Designing a minibinder for a putative bacterial aliphatic sulfonates-binding protein

Target sequence: MKLKQYLLTSFATLLLGASLAQAAELPTLRVGDQNYYNVRASMEASGVLEGAPYQVEWKHFQSAAPVAEGLQAGALDLGFLGDSGFIFLAAKGAPVKLVGVSRQNPDTIALLVPKDSPVRSIADLKGRKVAYWPGAWSQQLTLRALEKAGLPKDYVEFVKLMPIDAAAALPRGSIDAFPVWEPYISQQIVVSGARPILTARDLMPGLSSIAANAASIEPRRAQIADFLGRLRKARAWVEAHKEQYADLWAQKANLDRAVSRHWIGQAGMSVGPVDAQAATDYQETADFLLQTGALPKPFDTSTVIDTSFNEAFH

Starting binder: MTKKDKKLIKELIENIEEYEFPSFMVYNILNKYIYSDDEEIKELMKKLLKAYKKYKKKEEKLEKKYFD

Computed backbone of the complex, before any changes:
């Protein structure tokens, strides 16, 4: 009786300890977020990760290049980067797959000029200084505007500047134009009176990529699918709570409240499957990057699309 | 300049060195204090610009590796 009772007590303790150890060792999903992409911030604000049967290890980056490094090295399971950054990474043979997309308001990719600039259109930028940063939308936006106007690629002087350096340069007149995205647009408009003269609307898709490390897909399929569904719910929550979310961002990122409210008030934040239109948009972007010489050879983007997660967004 | 702003500049330097870049705070501090006459602020701005230069070099190296 006592020995049987000790064995039952020890067995129950081992089972309880195994349960606690198993809970403490929930699978980890490693996610590379970019500052201002509204991934971690939207999921935390909405609480959608409560009860997830995994834990998320977040890494935060300022740009696409360190996300690309994390995906290439297998340090990240998921990474968030723009469509052109993903295309460059995949075209180099990196082990990545596109598993979802984010569609923002195309008016939140814009070419800005200073308040008092005489520039009114792309044609007014002849020989003028236009900022760009590689792996980002800025050069693509300018080149697409030039092409639509029938103007040559060397019509402007491209100046390589990180976005924050370009943000300082524009109001001082050190550059004539700043093609960029949020929150830089809202900062420049609200703080410096900058004027958008064109946007991505009717010029380029401007999608953001939800990229997976290819080797992570099979072992982490359930966690990836669950995360994608929760992210879609987080973005829907933001759309329903824009002012509240903008004020959280103002505090978190030390933005002016007016800047954050202007940004979030205009942002589109939908996430969704890699549908037929997204696949078409990625191929069209790759073909444009080839045409401009930014991509050295043709790239078939269908080879890196994984639609097996498309049902996760419902 | 307040004691709060000096503490913020020190935090920004530390964040940049950890590759955590709060870009608009750096932008705002640069605009506010780049020409300050305060000797402590001058030294903090010197350190901030040095940390930012190292950050830019790291970003350019990664950008060249993946997008060049």
């Amino acid at each position: 009786m006592k020995l049987k009772q000790y064995l039952l007590t020890s067995f129950a303790t081992l089972l309880l300890g195994a349960s606690l150890a198993q809970a403490a060792e929930l699978p980890t999903l490693r996610v590379g977020d970019q500052n201002y992409y509204n991934v971690r911030a939207s999921m935390e604000a909405s609480g959608v990760l409560e009860g997830a049967p995994y834990q998320v290890e977040w890494k935060h980056f300022q740009s696409a290049a360190p996300v690309a490094e994390g995906l290439q090295a297998g340090a990240l399971d998921l990474g968030f980067l723009g469509d052109s950054g993903f295309i460059f990474l995949a075209a180099k043979g990196a082990p990545v797959k596109l598993v979802g997309v984010s569609r923002q308001n195309p008016d939140t990719i814009a070419l800005l000029v200073p308040k008092d600039s005489p520039v009114r259109s792309i044609a007014d930028l002849k020989g003028r200084k236009v900022a760009y940063w590689p792996g980002a939308w800025s050069q693509q936006l300018t080149l697409r505007a030039l092409e639509k106007a029938g103007l040559p690629k060397d019509y402007v002087e491209f100046v390589k500047l990180m976005p924050i350096d370009a943000a300082a340069a524009l109001p001082r007149g050190s550059i004539d134009a700043f093609p960029v995205w949020e929150p830089y647009i809202s900062q420049q408009i609200v703080v410096s009176g900058a004027r958008p003269i064109l946007t991505a609307r009717d010029l380029m898709p401007g999608l953001s990529s939800i990229a997976a490390n290819a080797a992570s897909i099979e072992p982490r399929r359930a966690q990836i699918a669950d995360f994608l569904g929760r992210l879609r719910k987080a973005r829907a929550w933001v759309e329903a709570h824009k002012e509240q979310y903008a004020d959280l961002w103002a505090q978190k990122a030390n933005l002016d409240r007016a800047v954050s409210r202007h940004w979030i008030g205009q942002a589109g934040m939908s996430v969704g499957p890699v549908d037929a239109q997204a696949a078409t948009d990625y191929q069209e972007t790759a073909d444009f990057l080839l045409q401009t010489g930014a991509l050295p050879k043709p790239f078939d983007t269908s080879t890196v699309i994984d639609t097996s997660f498309n049902e996760a967004f419902h | 300049m307040t004691k709060k702003d000096k503490k913020l500049i020190k935090e920004l330097i530390e964040n940049i060195e950890e590759y955590e870049f709060p870009s608009f705070m750096v932008y705002n501090i640069l605009n506010k204090y780049i020409y300050s006459d305060d000797e402590e602020i001058k030294e903090l701005m010197k350190k901030l610009l040095k940390a930012y230069k190292k950050y830019k070099k790291k970003e350019e190296k990664l950008e060249k590796k993946y997008f060049d």

Nothing here has been assayed; every structure and every effect on binding is a model's prediction.

1. The binder's loop residue Glu20 grazes the target's His60 and Gln62, while Leu62 in its third helix rests on target Pro66 and Glu69. Would E20Q+L62M loosen its grip? No, the predicted grip is about the same, so the parent sequence, the best design so far, stays. Gln20 hydrogen-bonds to the target's His60 backbone and Met62 also reaches target Ala65, apparently to little effect.

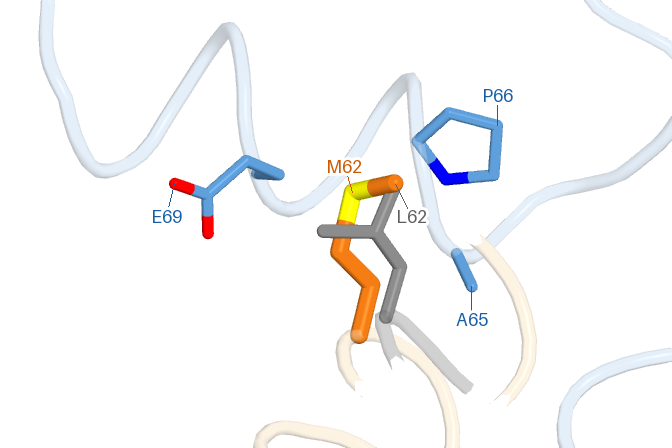
L62M beside target Ala65, Pro66 and Glu69, with the old side chain gray, the new one orange and the target's residues blue. Here and below, any dashes link polar atoms that lie close in one sampled model; the description keeps to bonds found in a majority of the models.

2. Phe24, in the binder's second helix, sits against target Tyr36, Pro183, Tyr184 and Leu255; binder Tyr66 lies along target Ala68, Glu69, Gln72 and Leu89. What does F24H+Y66F do to affinity? The model says it falls, and we keep the parent. Phe66 retains its neighbors, but His24 loses both tyrosines, suggesting that a smaller, polar ring suits this hydrophobic patch poorly.

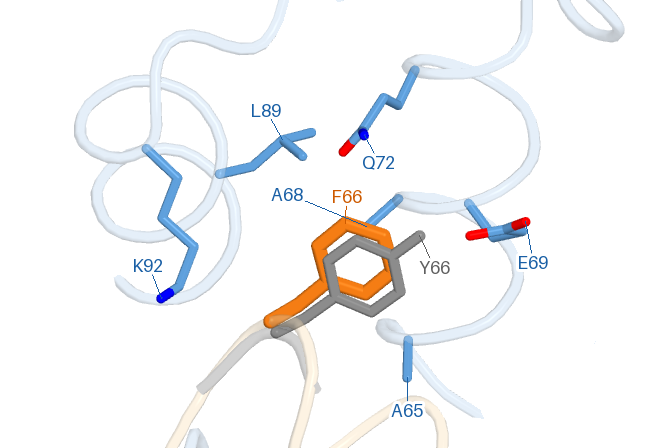
Y66F with target Ala68, Glu69, Gln72 and Leu89.

3. Binder Tyr27 covers target Ile164, Ala167 and Gln187. In the binder's third helix, Glu59 hydrogen-bonds to target Ser63, Leu62 meets target Pro66 and Glu69, and Lys65 pairs with that glutamate. Does Y27H+E59S+L62A+K65L sacrifice binding strength? Yes, a great deal is predicted to go, and the mutations are dropped. The hydrogen bond, the salt bridge and the contact with Gln187 all vanish. Shorter side chains probably leave gaps, though no single mutation can be blamed.

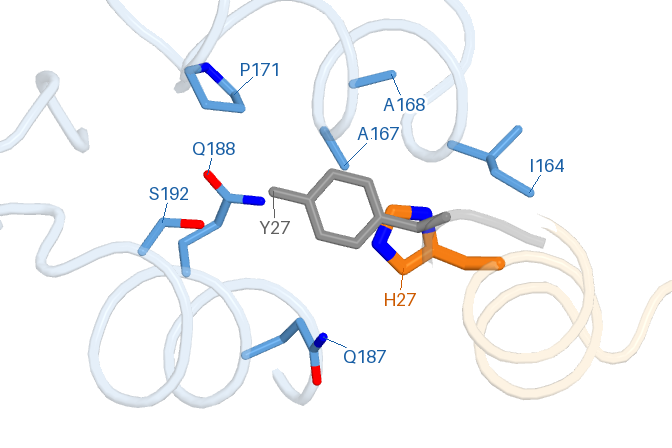
Y27H with target Ile164, Ala167 and Gln187.

4. The binder's loop residue Phe21 touches target Gln62 and Ile164, bonding to Gln62 through its own backbone; nearby Ser23 brushes target Ile164 and Tyr184. Is F21L+S23G an improvement on the parent sequence? Yes, a predicted improvement, and it becomes the new parent. Leu21 makes backbone-to-backbone hydrogen bonds with target His60 and Gln62, and binder Glu20 gains a salt bridge to target Lys59. Less bulk at either position may let the loop settle against the target's strand.

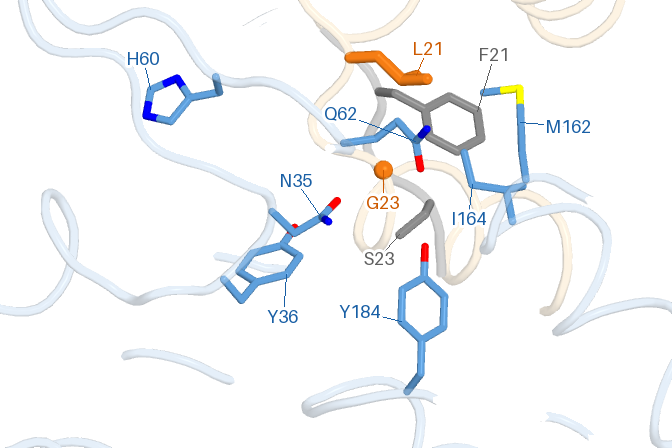
F21L+S23G with target His60, Gln62, Ile164 and Tyr184.

5. Asn31 of the binder makes only glancing contact with target Gln187. If we made N31V, would the grip weaken? Yes, the computed grip loosens, so Asn31 stays. Val31 has no lasting partner, and binder Tyr52 and Glu59 lose some contacts. The local contacts do not explain this, although valine's low helix propensity could contribute.

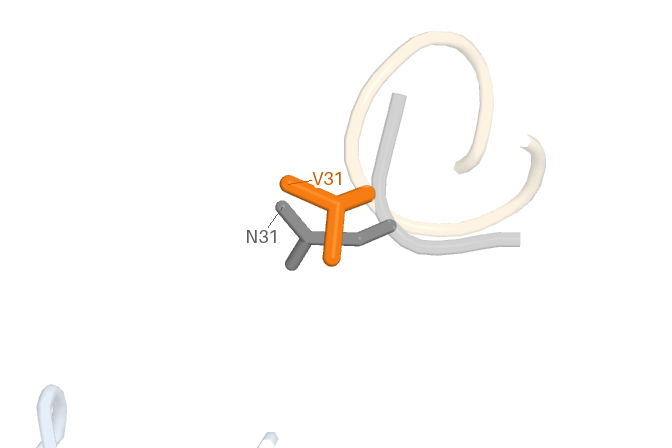
N31V, with the old binder laid onto the new pose and no target residue close enough to draw.

6. Leu8, in the binder's first helix, skims target Asn254, whose backbone takes a hydrogen bond from binder Asn28. How does L8E+N28M affect affinity? Predicted affinity drops sharply, and the parent stands. Glu8 finds no stable partner, while Met28 trades the hydrogen bond for contact with target Gln187 and Leu255. Binder Asp5 also loses its bond to Asn254, so polar anchoring on this target loop may matter.

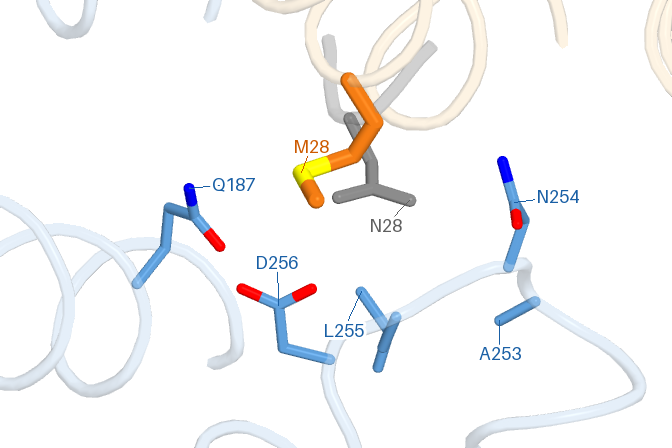
N28M with target Gln187, Asn254 and Leu255.

7. Asn15, also in the binder's first helix, has no persistent contact with the target. Does N15M cost binding strength? No, modelled strength improves, and Met15 joins the parent sequence. It lies against target His60, and binder Glu20 gains a hydrogen bond to that residue's backbone. The longer, nonpolar side chain probably covers surface that asparagine left unused.

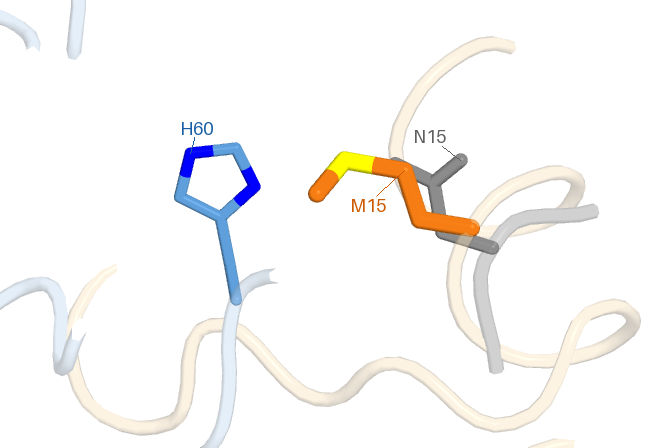
N15M beside target His60.

8. Binder Tyr52 contacts target Met162, Ile164 and Asp165, hydrogen-bonding to the last; binder Glu59 bonds to target Gln62 and Ser63. Does Y52F+E59R improve on the parent? No, it is a long way backward in the prediction, and is discarded. Phe52, lacking the hydroxyl, keeps only Ile164. Arg59 still touches target Ser63, Trp133 and Met162 but forms neither hydrogen bond. Both sites seem to need specific polar groups, though this step cannot separate them.

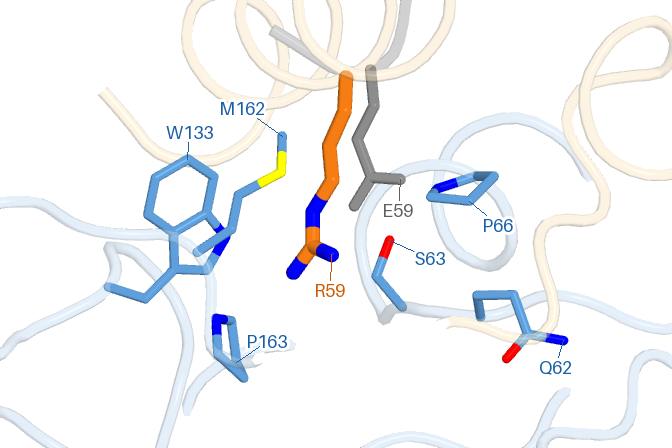
E59R with target Gln62, Ser63, Trp133 and Met162.

9. Binder Phe24 now nestles among target Pro183, Tyr184, Gln187 and Leu255, while binder Tyr55 only grazes target Phe61 and Pro66. Would F24W+Y55E lose grip? Yes, its predicted grip is far looser, so the parent remains. Trp24 reaches target Trp249 and Ala253, and Glu55 makes little contact, but binder Lys4, Asp5 and Leu8 lose their holds. The larger ring may displace the first helix, or the new charge may be responsible.

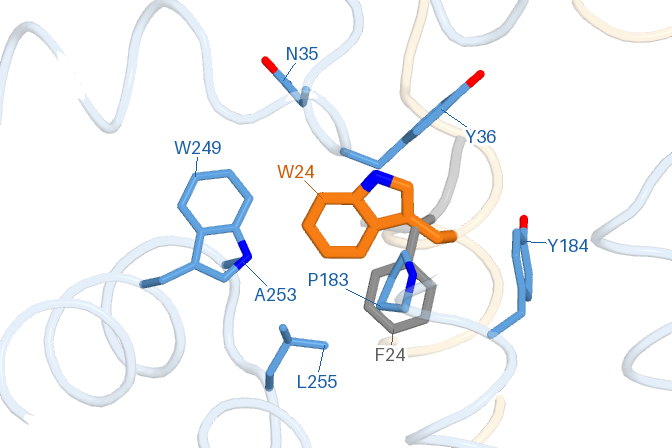
F24W with target Pro183, Tyr184, Trp249, Ala253 and Leu255.

10. Binder Glu20 forms a salt bridge with target Lys59 and hydrogen bonds with target His60; binder Glu63 lies on target Trp133 and Pro134 and pairs with Lys160. What does E20D+E63D do to affinity? It greatly reduces computed affinity, and both glutamates stay. Asp20 loses its salt bridge, Asp63 loses Trp133, and binder Met15 leaves His60. The charges are unchanged, so shorter reach is a likely cause.

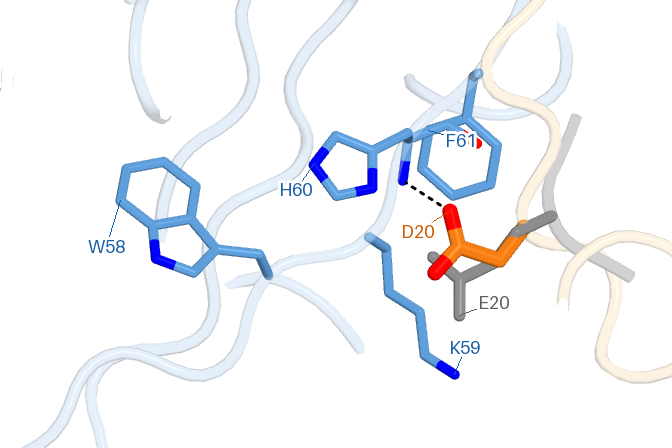
E20D with target Lys59 and His60.

11. Binder Met15 leans on target His60, and binder Glu63 still spans target Trp133, Pro134 and Lys160. Does M15S+E63L give up binding strength? Yes, the model expects weaker binding, and we keep the parent. Ser15 no longer holds His60, while Leu63 keeps Trp133 and Pro134 without the salt bridge. Given step 7, losing methionine plausibly accounts for part of the decline.

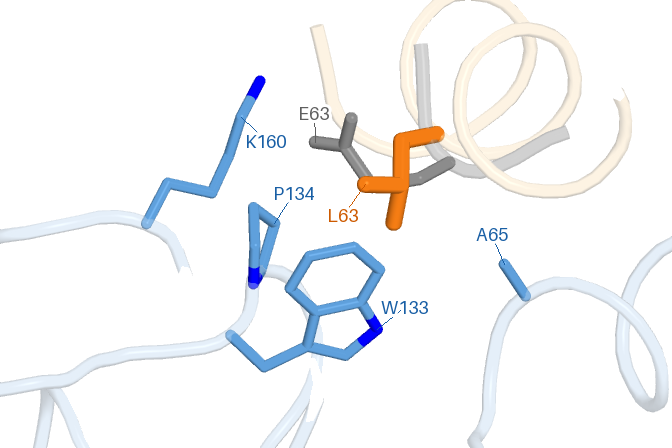
E63L with target Trp133, Pro134 and Lys160.

12. The binder's Tyr19 brushes target Phe61, and its Glu63 retains the partners just described. Binder Tyr66 hydrogen-bonds to target Glu69, and binder Phe67 sits among target Ala64, Ala65, Gly85, Phe88, Pro134 and Gly135. Is Y19G+E63I+Y66F+F67Y an improvement? Yes, it is predicted to bind better, and all four mutations carry forward. Tyr67 adds a hydrogen bond to the Gly85 backbone, Ile63 exchanges the salt bridge for contact with Ala65, Phe66 keeps its neighbors without the hydrogen bond, and Gly19 remains peripheral. The gain may come from the new contacts, but no mutation is isolated.

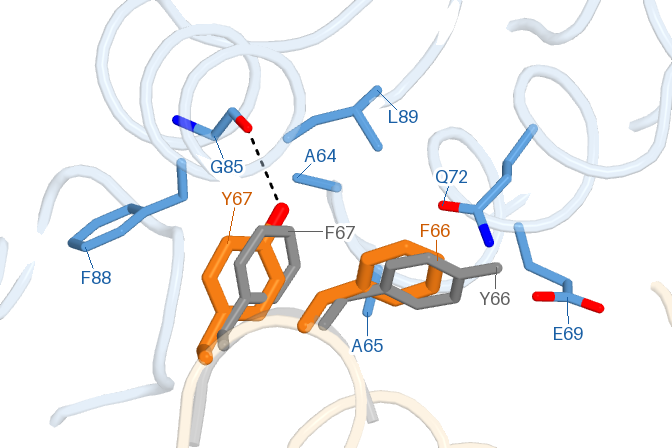
Y66F+F67Y with target Ala64, Ala65, Glu69, Gly85, Phe88 and Leu89.

13. Binder Leu62 touches target Ala65, Pro66 and Glu69, and binder Lys65 forms a salt bridge with Glu69. Would L62M+K65E loosen the grip? No, the predicted grip is about level, and the parent is retained. Met62 keeps the same neighbors, while Glu65 puts like charges close together. The salt bridge seems to contribute little, perhaps because water screens it.

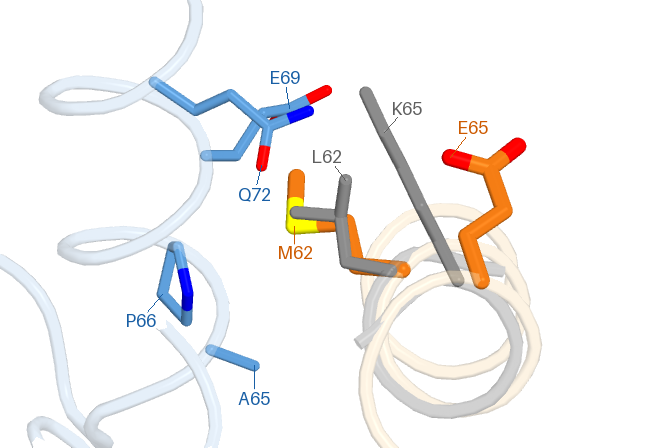
L62M+K65E with target Ala65, Pro66 and Glu69.

14. Binder Glu18 has no lasting target contact, and binder Gly23 skims target Gln62, Ile164 and Tyr184. The binder's Phe24 fills the patch around target Pro183, and its Phe66 reaches target Gln72 and Leu89. What does E18K+G23E+F24I+F66L do to affinity? Predicted affinity falls steeply, so none is kept. Lys18 stays unengaged and Glu23 bonds to Tyr184, but Ile24 loses target Gln187 and Trp249, and Leu66 loses Ala68, Gln72 and Leu89. Aliphatic side chains probably cover less than the rings did.

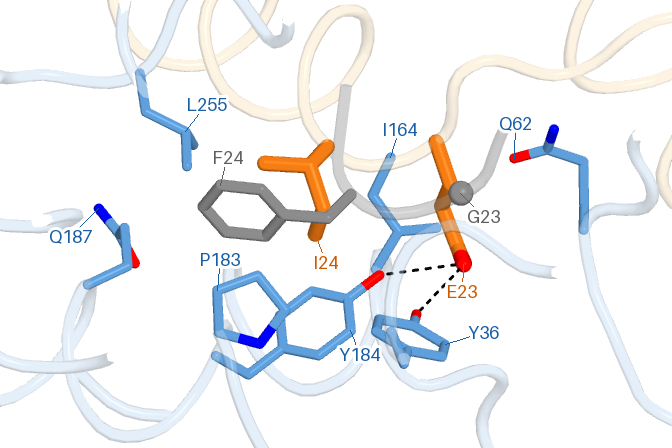
G23E+F24I with target Ile164, Pro183, Tyr184, Gln187 and Leu255.

15. Binder Pro22 grazes target Tyr37 and His60, binder Asn28 bonds to the backbone of target Ala253 and Asn254, and both phenylalanines sit as before. Does P22E+F24V+N28W+F66I sacrifice strength? Yes, modelled strength declines, and the parent stands. Glu22 bonds to the backbone of target Tyr36 and Tyr37, while Trp28 keeps only the bond to Asn254. Val24 loses target Gln187 and Trp249, and Ile66 loses target Gln72 and Leu89. The new contacts apparently cannot offset such losses.

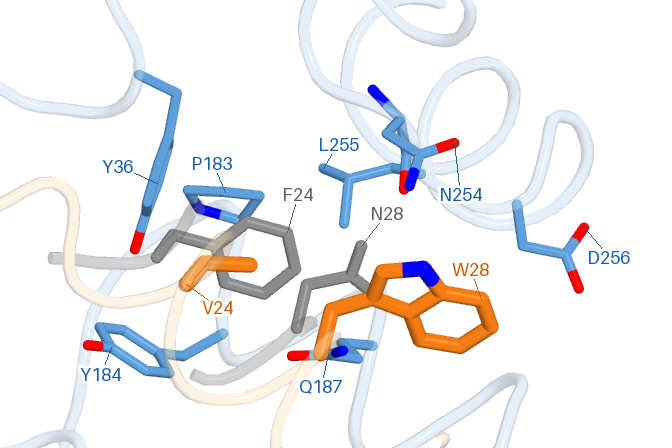
F24V+N28W with target Tyr36, Pro183, Tyr184, Asn254 and Leu255.

The best design is the one from step 12, which carries N15M+Y19G+F21L+S23G+E63I+Y66F+F67Y and is predicted to bind far better than the start.

Final binder: MTKKDKKLIKELIEMIEEGELPGFMVYNILNKYIYSDDEEIKELMKKLLKAYKKYKKKEEKLIKKFYD

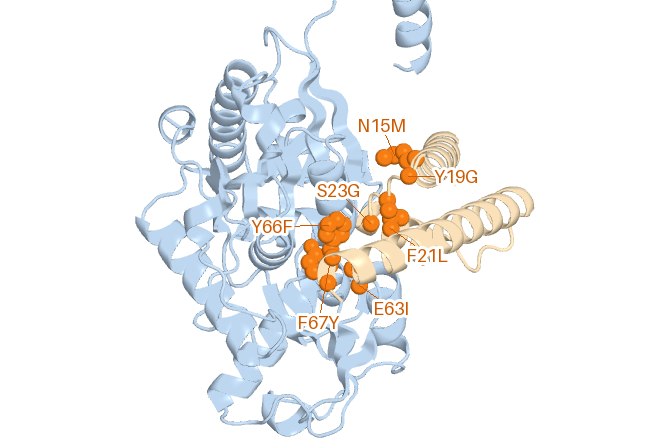
The whole final complex, with the target pale blue, the binder pale orange and the side chains that differ from the start as orange spheres.

What does this target want? The predictions favor aromatic binder residues on its hydrophobic patches: Phe24 against Pro183, Tyr184 and Leu255, Tyr27 over Ile164, Phe66 reaching Leu89, and Tyr67 beside Phe88 with a bond to Gly85. Along the target's strand at Lys59 and His60, they favor a binder with nonpolar Met15, long acidic Glu20, and Leu21 with Gly23 for a close backbone fit. Polar anchors are favored too: binder Asn28 at the target's Asn254 loop, Tyr52 at target Asp165, and Glu59 at target Gln62 and Ser63. Binder position 62 accepts leucine or methionine, 63 can be hydrophobic, and the charge at 65 seems to matter little.

The predictions argue against valine at binder position 31, replacing Phe24, removing the ring at 66, shortening Glu20 and stripping the polar anchors. Apart from N15M and N31V, every mutation was tried in company, so most of these preferences remain inferences.